# Substitutions at the interface of a minibinder and a DUF6950 family protein

The starting design was a 64-residue minibinder that rested helices, strands and loops against its target, a DUF6950 family protein from *Sphingomonas*. All structures and binding outcomes described here were computed, not measured.

Target sequence: MHDLERRAQAVRATLSHWQGKPFAYGAVDCVKVGAWHLRQMGHHLTLGLAKAGTYRSAKGAKRALTKAGHDSVAAALLAGGLEQIPLAMALPGDLVLAEGSHGLESVGILIGNGAIAGFHEDAPDAGLQVIRLNSFAPVEAWRA

Starting binder sequence: MLTKEEAEKIAREILEKHFGIKADDLTVEFDSEDKKAGVYFFKWNSKSMPELGKYIEYLVIFYA

Backbone model:
């Protein structure tokens, strides 16, 4: 399978699985979606969330990561064996991070064609959606 | 900050080295810019494998 096809299939699977599931910390959130997507890309990791217990808020999610031994989502990605790459080198299927609330990064999945799979603040009940890059403001990228 | 010319070189490098599309099989052309997102869009084509464009139509390069 060509890598372009592999990346497109993983993105499609992630969108298909998570669209229509209302946002809820600890069940349907960008960190859980990101971890699920990385498994579609062939990674075997949970970002430590399996060990961290349950959480119901952004502060709770941050504490869950800290309990799993990570100071940030980026630290969890590094510990999981992923490589941080220059933003200019990001490809569809890769993770992008943006500044988030309470010290927790927002996680997006680069789709290509100027779009990211992510949660829209104005439509949390729509679940994972295709959003424009200018609405996400990524600051770093991680090779999936 | 990348220039359009530098971003095109990155686009070609990704297509040639990451995706394995030979330089003589590859066309890359600047298409457009989204200044708010800080990205350039490049159209591309593989002459021998034109079906690959169905998966990724544009290569998008962050320049900011």
């Amino acid at each position: 399978m060509h890598d372009l096809e592999r990346r497109a299939q993983a993105v499609r699977a992630t969108l298909s699985h998570w669209q229509g599931k209302p946002f809820a910390y600890g069940a349907v959130d960008c960190v859980k979606v990101g971890a699920w997507h990385l498994r579609q890309m062939g990674h075997h990791l949970t970002l430590g969330l399996a060990k961290a217990g349950t959480y119901r808020s952004a502060k709770g999610a941050k504490r869950a990561l800290t309990k799993a031994g990570h100071d940030s989502v980026a630290a969890a990605l590094l510990a999981g064996g992923l490589e941080q790459i220059p933003l200019a080198m990001a490809l569809p299927g890769d993770l992008v991070l943006a500044e988030g609330s309470h010290g927790l990064e927002s996680v997006g999945i680069l789709i290509g064609n100027g779009a990211i799979a992510g949660f829209h603040e104005d439509a949390p009940d729509a679940g994972l959606q295709v959003i424009r890059l200018n609405s996400f403001a990524p600051v770093e990228a991680w090779r999936a | 900050m990348l220039t359009k010319e530098e971003a095109e070189k990155i686009a070609r490098e990704i297509l040639e080295k990451h995706f394995g599309i030979k330089a003589d099989d590859l066309t890359v052309e600047f298409d457009s810019e989204d200044k708010k997102a800080g990205v350039y869009f490049f159209k591309w084509n593989s002459k021998s494998m034109p079906e690959l464009g169905k998966y990724i139509e544009y290569l998008v390069i962050f320049y900011a």

Ile14, His18 and Phe19 of the binder's first helix gathered around target Leu91. Binder Phe19, Trp44, Leu52, Tyr55 and Ile56 surrounded target Leu4, while binder Ala37 and Phe62 met target Leu133. Each variant was made from the best design so far, termed the baseline, and compared with it.

## 1. H18W and Y58L

Binder His18 hydrogen-bonded to target Asp3 and lay against target Leu91, while loop residue Tyr58 made a backbone hydrogen bond to target Asn113. The H18W/Y58L variant was predicted to bind far less avidly than the baseline and was discarded.

No reliable binding pose emerged. Tryptophan may have been too bulky to preserve the bond to target Asp3, although the two substitutions were not separated.

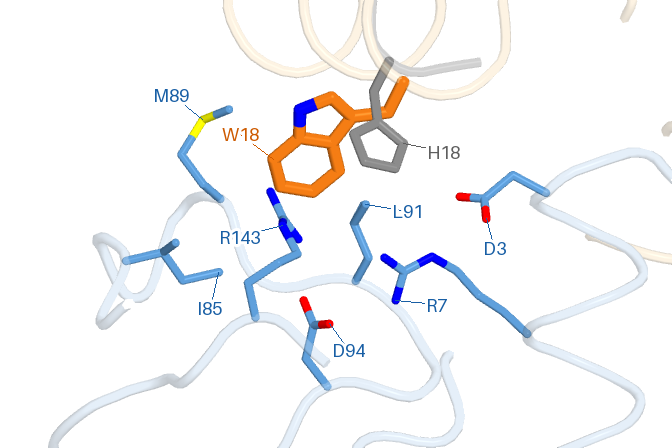
H18W overlaid on the baseline pose, with the old side chain gray, the new one orange, and target residues including Asp3, Leu91 and Arg143 blue. These views use one predicted model apiece and draw its polar contacts as dashes; the discussion ignores those that don't recur across predictions.

## 2. Y55K and E57S

Tyr55, in the binder's second helix, lay across target Leu4, Glu5 and Ala8 and hydrogen-bonded to that glutamate. Binder Glu57, in the following loop, only grazed target Asn113. The predicted outcome of Y55K/E57S was a large loss of engagement, and the baseline stood.

The complex could not be modelled with confidence. Although lysine could in principle pair with target Glu5, it probably replaced the broad aromatic surface poorly.

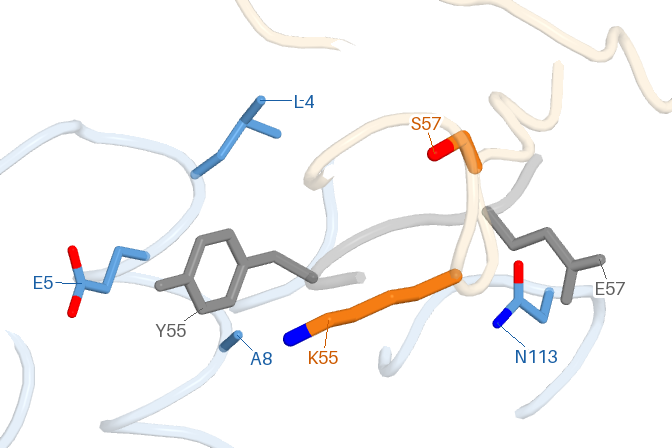
Y55K and E57S overlaid on the baseline pose beside target Leu4, Glu5, Ala8 and Asn113.

## 3. I56L and Y58E

Binder loop residue Ile56 touched target Leu4 and Pro92, and Tyr58 had its backbone bond to target Asn113. Under I56L/Y58E, the modelled affinity moved upward, and this variant became the baseline.

Leu56 kept the old contacts and also reached target Gly112, while Glu58 preserved the backbone bond. New hydrogen bonds joined binder Asp34 to target Asn134 and, through the backbone, binder Glu57 to target Asn113. Binder Phe41 and Leu52 lost contact with target Asn113 and Leu4, respectively. Leucine's different branching may have seated the loop better, but neither substitution could be credited alone.

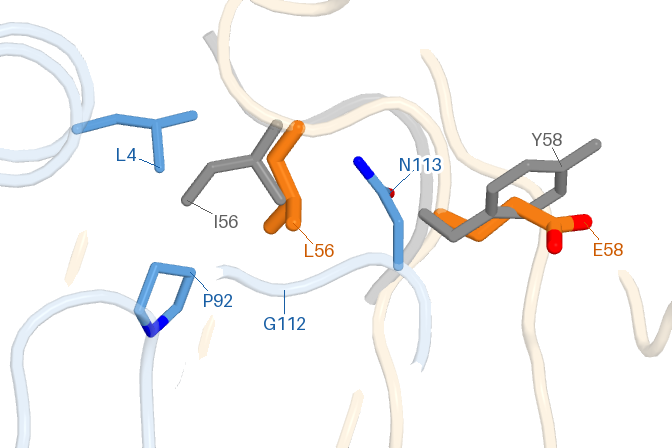
I56L and Y58E with target Leu4, Pro92, Gly112 and Asn113.

## 4. I14E and F62M

Binder Ile14 rested on target Met89 and Leu91, and Phe62, on the binder's third strand, covered target Leu87, Leu110, Leu133 and Pro138. Swapping in I14E and F62M was expected to leave a much weaker binder, so neither was kept.

The variant had no dependable pose. A carboxylate is costly to bury against nonpolar side chains, making Glu14 a plausible cause, though the flexible methionine may have contributed.

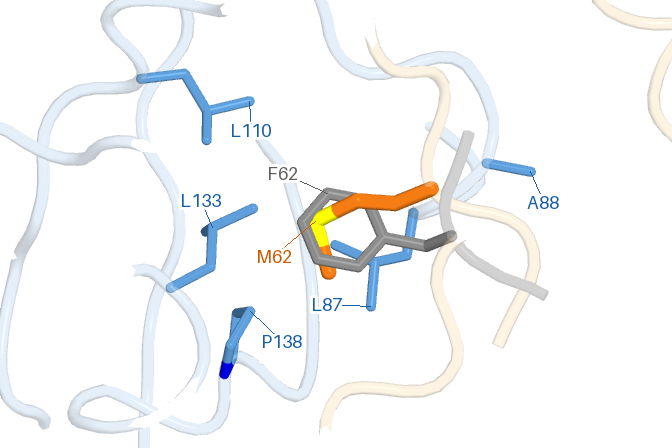
F62M overlaid on the baseline pose among target Leu87, Leu110, Leu133 and Pro138.

## 5. I10L and F62L

Ile10, in the binder's first helix, touched target Ala88, close to the leucine-rich patch under binder Phe62. The computed verdict on I10L/F62L was strongly detrimental, and the baseline was retained.

Leu10 added target Met89, while Leu62 kept only target Leu87 and Leu133. Binder Phe19, Asp34 and Ala37 lost their respective interactions with target Arg7, Asn134 and Leu133. These scattered losses suggested that even conservative changes in shape could shift the wider interface.

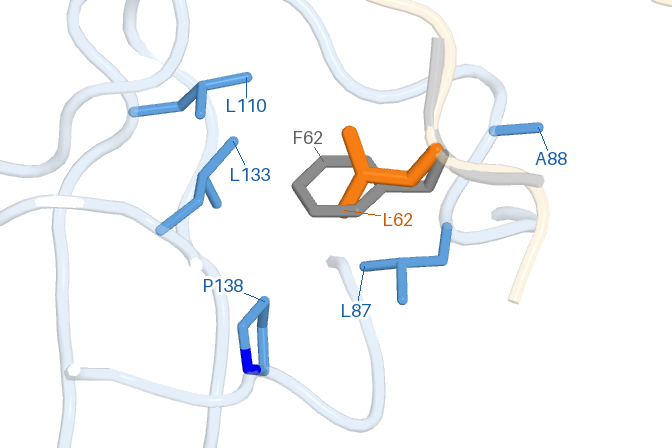
F62L with target Leu87, Ala88, Leu110, Leu133 and Pro138.

## 6. A37I and E57P

In the binder's loops, Ala37 sat against target Leu133 and Asn134, and Glu57 made a backbone hydrogen bond to target Asn113. With A37I/E57P, predicted binding went down sharply, and the pair was dropped.

The binder's placement became uncertain. Proline restricts the backbone and lacks an amide hydrogen, which may have disrupted that bond, while isoleucine may have crowded the other loop.

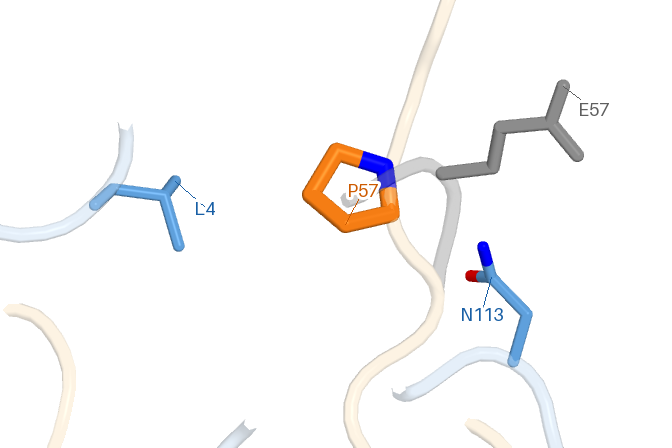
E57P overlaid on the baseline pose near target Leu4 and Asn113.

## 7. D34Y and Y55H

Asp34, on the binder's first strand, hydrogen-bonded to target Asn134, and binder Tyr55 spanned target Leu4, Glu5 and Ala8. The D34Y/Y55H variant was predicted to bind much less avidly than the baseline and was set aside.

No convincing complex was obtained. The smaller, more polar histidine may not have matched tyrosine's reach or packing, and a bulky ring at binder position 34 could have added to the loss.

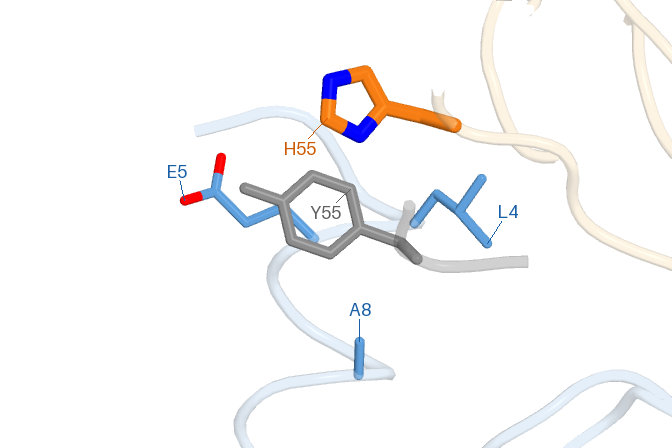
Y55H overlaid on the baseline pose beside target Leu4, Glu5 and Ala8.

## 8. G38P and A64S

Neither Gly38, in a binder loop, nor the binder's C-terminal Ala64 touched the target consistently. The modelled outcome of G38P/A64S was improved engagement, and both substitutions entered the baseline.

Pro38 made no persistent contact, and Ser64 only brushed target Leu87. Binder Ala37 lost contact with target Leu133, as did binder Phe62 with target Leu110. The contacts did not explain the gain, although proline may have stiffened the loop.

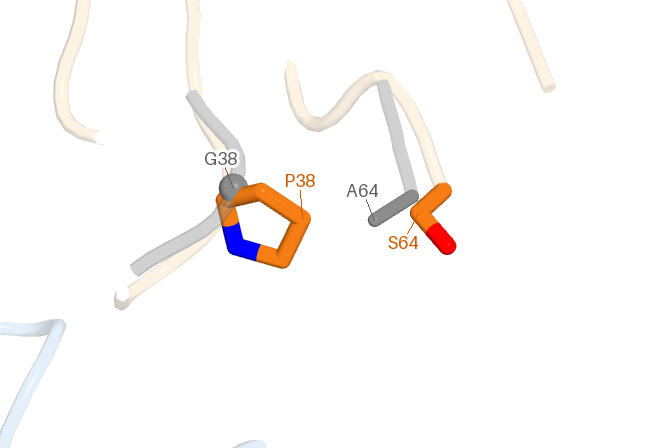
A64S and G38P, with no target residue near enough to be drawn.

## 9. A37M and Y55T

Binder Ala37 now touched only target Asn134, while Tyr55 still lay on target Leu4, Glu5 and Ala8. Under A37M/Y55T, the computed affinity fell steeply, and the baseline stood.

No pose could be assigned reliably. Threonine is short and less suited to helices, so it probably left the tyrosine site unfilled. Methionine may also have been too long for its loop position.

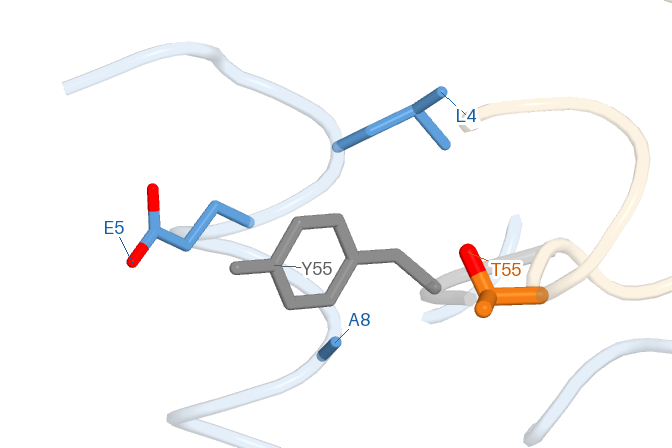
Y55T overlaid on the baseline pose beside target Leu4, Glu5 and Ala8.

## 10. T3S and F62I

Thr3, near the binder's N terminus, had no stable target contact, while Phe62 touched target Leu87, Leu133 and Pro138. Swapping in T3S and F62I was expected to leave an about equally good binder, and the baseline was unchanged.

Ile62 kept both target leucines but not the proline. Binder His18, Ala37 and Leu52 gained contacts with target Arg143, Leu133 and Leu4, respectively, while binder Asp34, Lys36 and Ala37 all released target Asn134. Gains and losses may have cancelled, and an aromatic ring appeared dispensable at binder position 62.

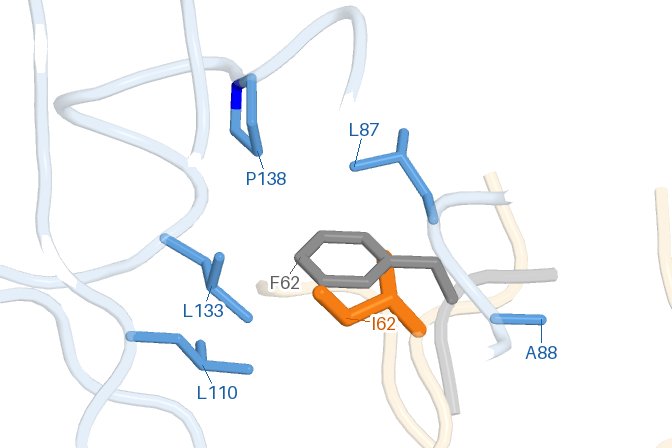
F62I with target Leu87, Ala88, Leu110, Leu133 and Pro138.

## 11. A37F and V39I

Binder Ala37 adjoined target Asn134, and Val39, on the binder's second strand, scarcely reached target Leu133. A37F/V39I was computed to be highly detrimental and was not carried forward.

Phe37 contacted target Arg132, Leu133 and Asn134, and Ile39 settled against the same leucine. However, binder Asp34 and Lys36 lost their hold on target Asn134. The large ring may have gained its contacts by displacing the loop.

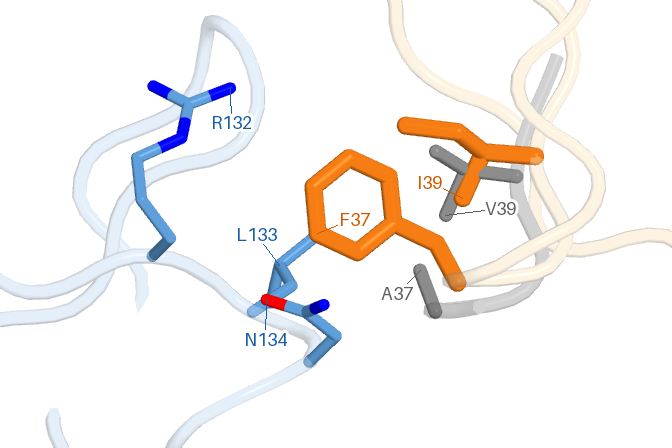
A37F and V39I with target Arg132, Leu133 and Asn134.

## 12. F19Q and D34M

Binder Phe19 nestled among target His2, Asp3, Leu4 and Leu91, with a backbone hydrogen bond to that histidine. Binder Asp34 hydrogen-bonded to target Asn134. With F19Q/D34M, predicted binding dropped greatly, and the baseline was kept.

The binding mode was unresolved. Polar glutamine probably could not reproduce the ring's packing against the target leucines, and methionine removed the hydrogen-bonding carboxylate.

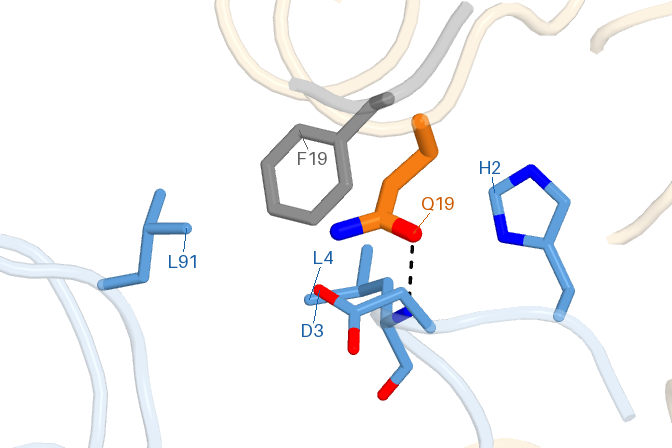
F19Q with target His2, Asp3, Leu4 and Leu91.

## 13. A37Y and F62D

Binder Ala37 bordered target Asn134, and Phe62 lay on target Leu87, Leu133 and Pro138. The A37Y/F62D variant was predicted to bind far less avidly than the baseline and was discarded.

It yielded no trustworthy pose. Aspartate likely suited the hydrophobic patch poorly, while tyrosine again added bulk where alanine had fitted.

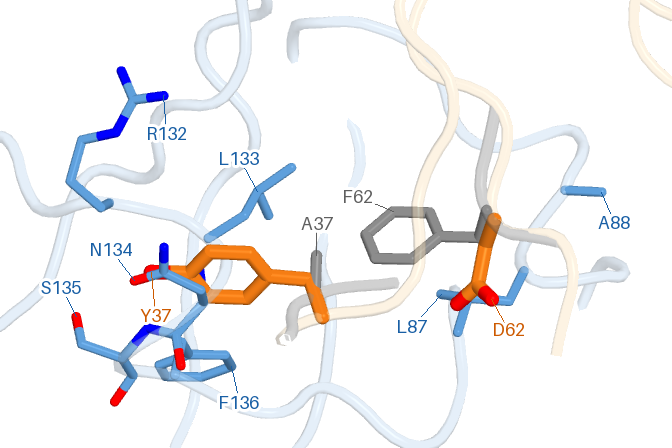
F62D and A37Y overlaid on the baseline pose near target Leu87, Arg132, Leu133 and Asn134.

## 14. F41K and F62I

Phe41, on the binder's second strand, rested on target Gly114, and binder Phe62 still covered target Leu87, Leu133 and Pro138. The predicted outcome of F41K/F62I was an improvement, and this variant became the baseline.

Lys41 only skimmed target Asn113, while Ile62 engaged target Leu87, Leu110 and Leu133. Binder His18 gained target Arg143. At target Asn134, backbone hydrogen bonds with binder Lys36 and Ala37 replaced their earlier packing and the bond from binder Asp34. Because F62I with T3S had changed little on the same baseline, the gain probably depended on F41K, alone or in combination. Removing that ring may have let the sheet and loop settle differently.

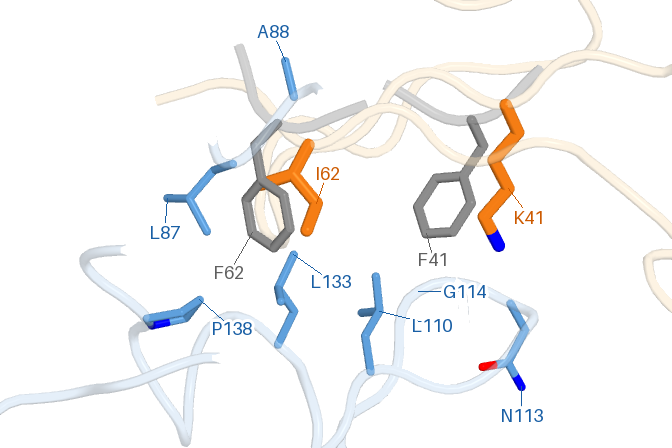
F62I and F41K with target Leu87, Leu110, Asn113, Gly114 and Leu133.

## 15. T3S and G53K

Neither binder Thr3 nor Gly53, in the second helix, made lasting contact with the target. Under T3S/G53K, the modelled affinity was essentially unmoved, and the baseline stood.

Ser3 and Lys53 likewise stayed out of the interface, which probably accounted for the tolerance.

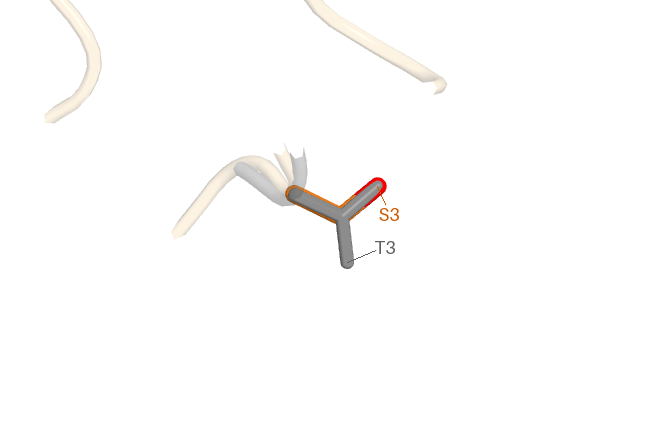
T3S, with no target residue near enough to be drawn.

## 16. I10E and Y55H

Binder Ile10 touched target Ala88, and Tyr55 retained its contacts with target Leu4, Glu5 and Ala8. Swapping in I10E and Y55H was expected to leave a far weaker binder, and neither was adopted.

The variant could not be placed confidently. A charge at a nonpolar contact, the loss of tyrosine, or both may have been responsible.

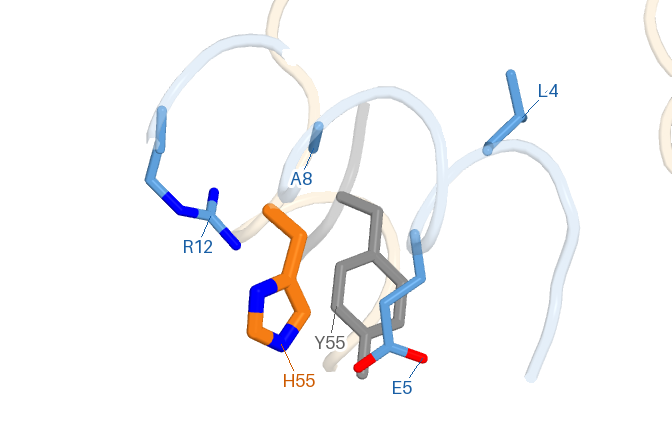
Y55H with target Leu4, Glu5, Ala8 and Arg12.

## The final design and what the predictions favored

Variant 14 was the best overall, carrying G38P, F41K, I56L, Y58E, F62I and A64S. It was predicted to bind far better than the starting design, through a confidently modelled interface.

Final binder sequence: MLTKEEAEKIAREILEKHFGIKADDLTVEFDSEDKKAPVYKFKWNSKSMPELGKYLEELVIIYS

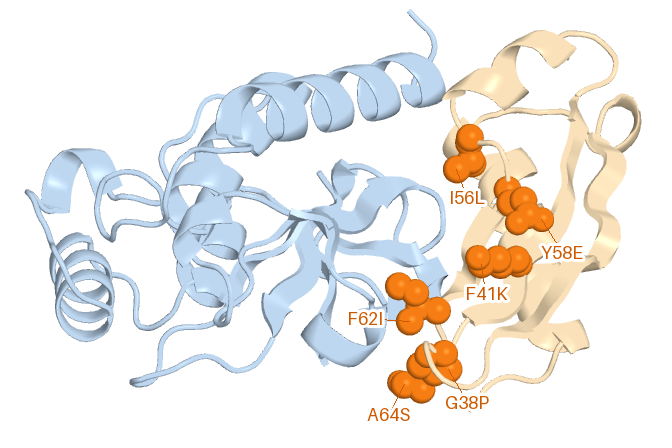
The whole final complex, with the target pale blue, the binder pale orange and side chains that differ from the start as orange spheres.

The predictions favored hydrophobic cover of three target regions. Target Leu4 was enclosed by binder Phe19, Trp44, Leu52, Tyr55 and Leu56. Target Ala88, Met89 and Leu91 were met by binder Ile10, Ile14 and Ile61. Target Leu87, Leu110 and Leu133 accepted isoleucine or phenylalanine at binder position 62, whereas variants carrying leucine, methionine or aspartate there fared much worse. Hydrogen bonds completed the interface, linking binder His18 to target Asp3, binder Tyr55 to target Glu5, and the loop at binder Lys36 and Ala37 to target Asn134.

On the binder, the predictions argued against replacing Tyr55 or enlarging Ala37 and, on thinner evidence, against replacing His18 or Phe19, placing acidic residues at positions 10, 14 or 62, or introducing proline at position 57. Because substitutions were always made in pairs, each of these single-position preferences remained an inference.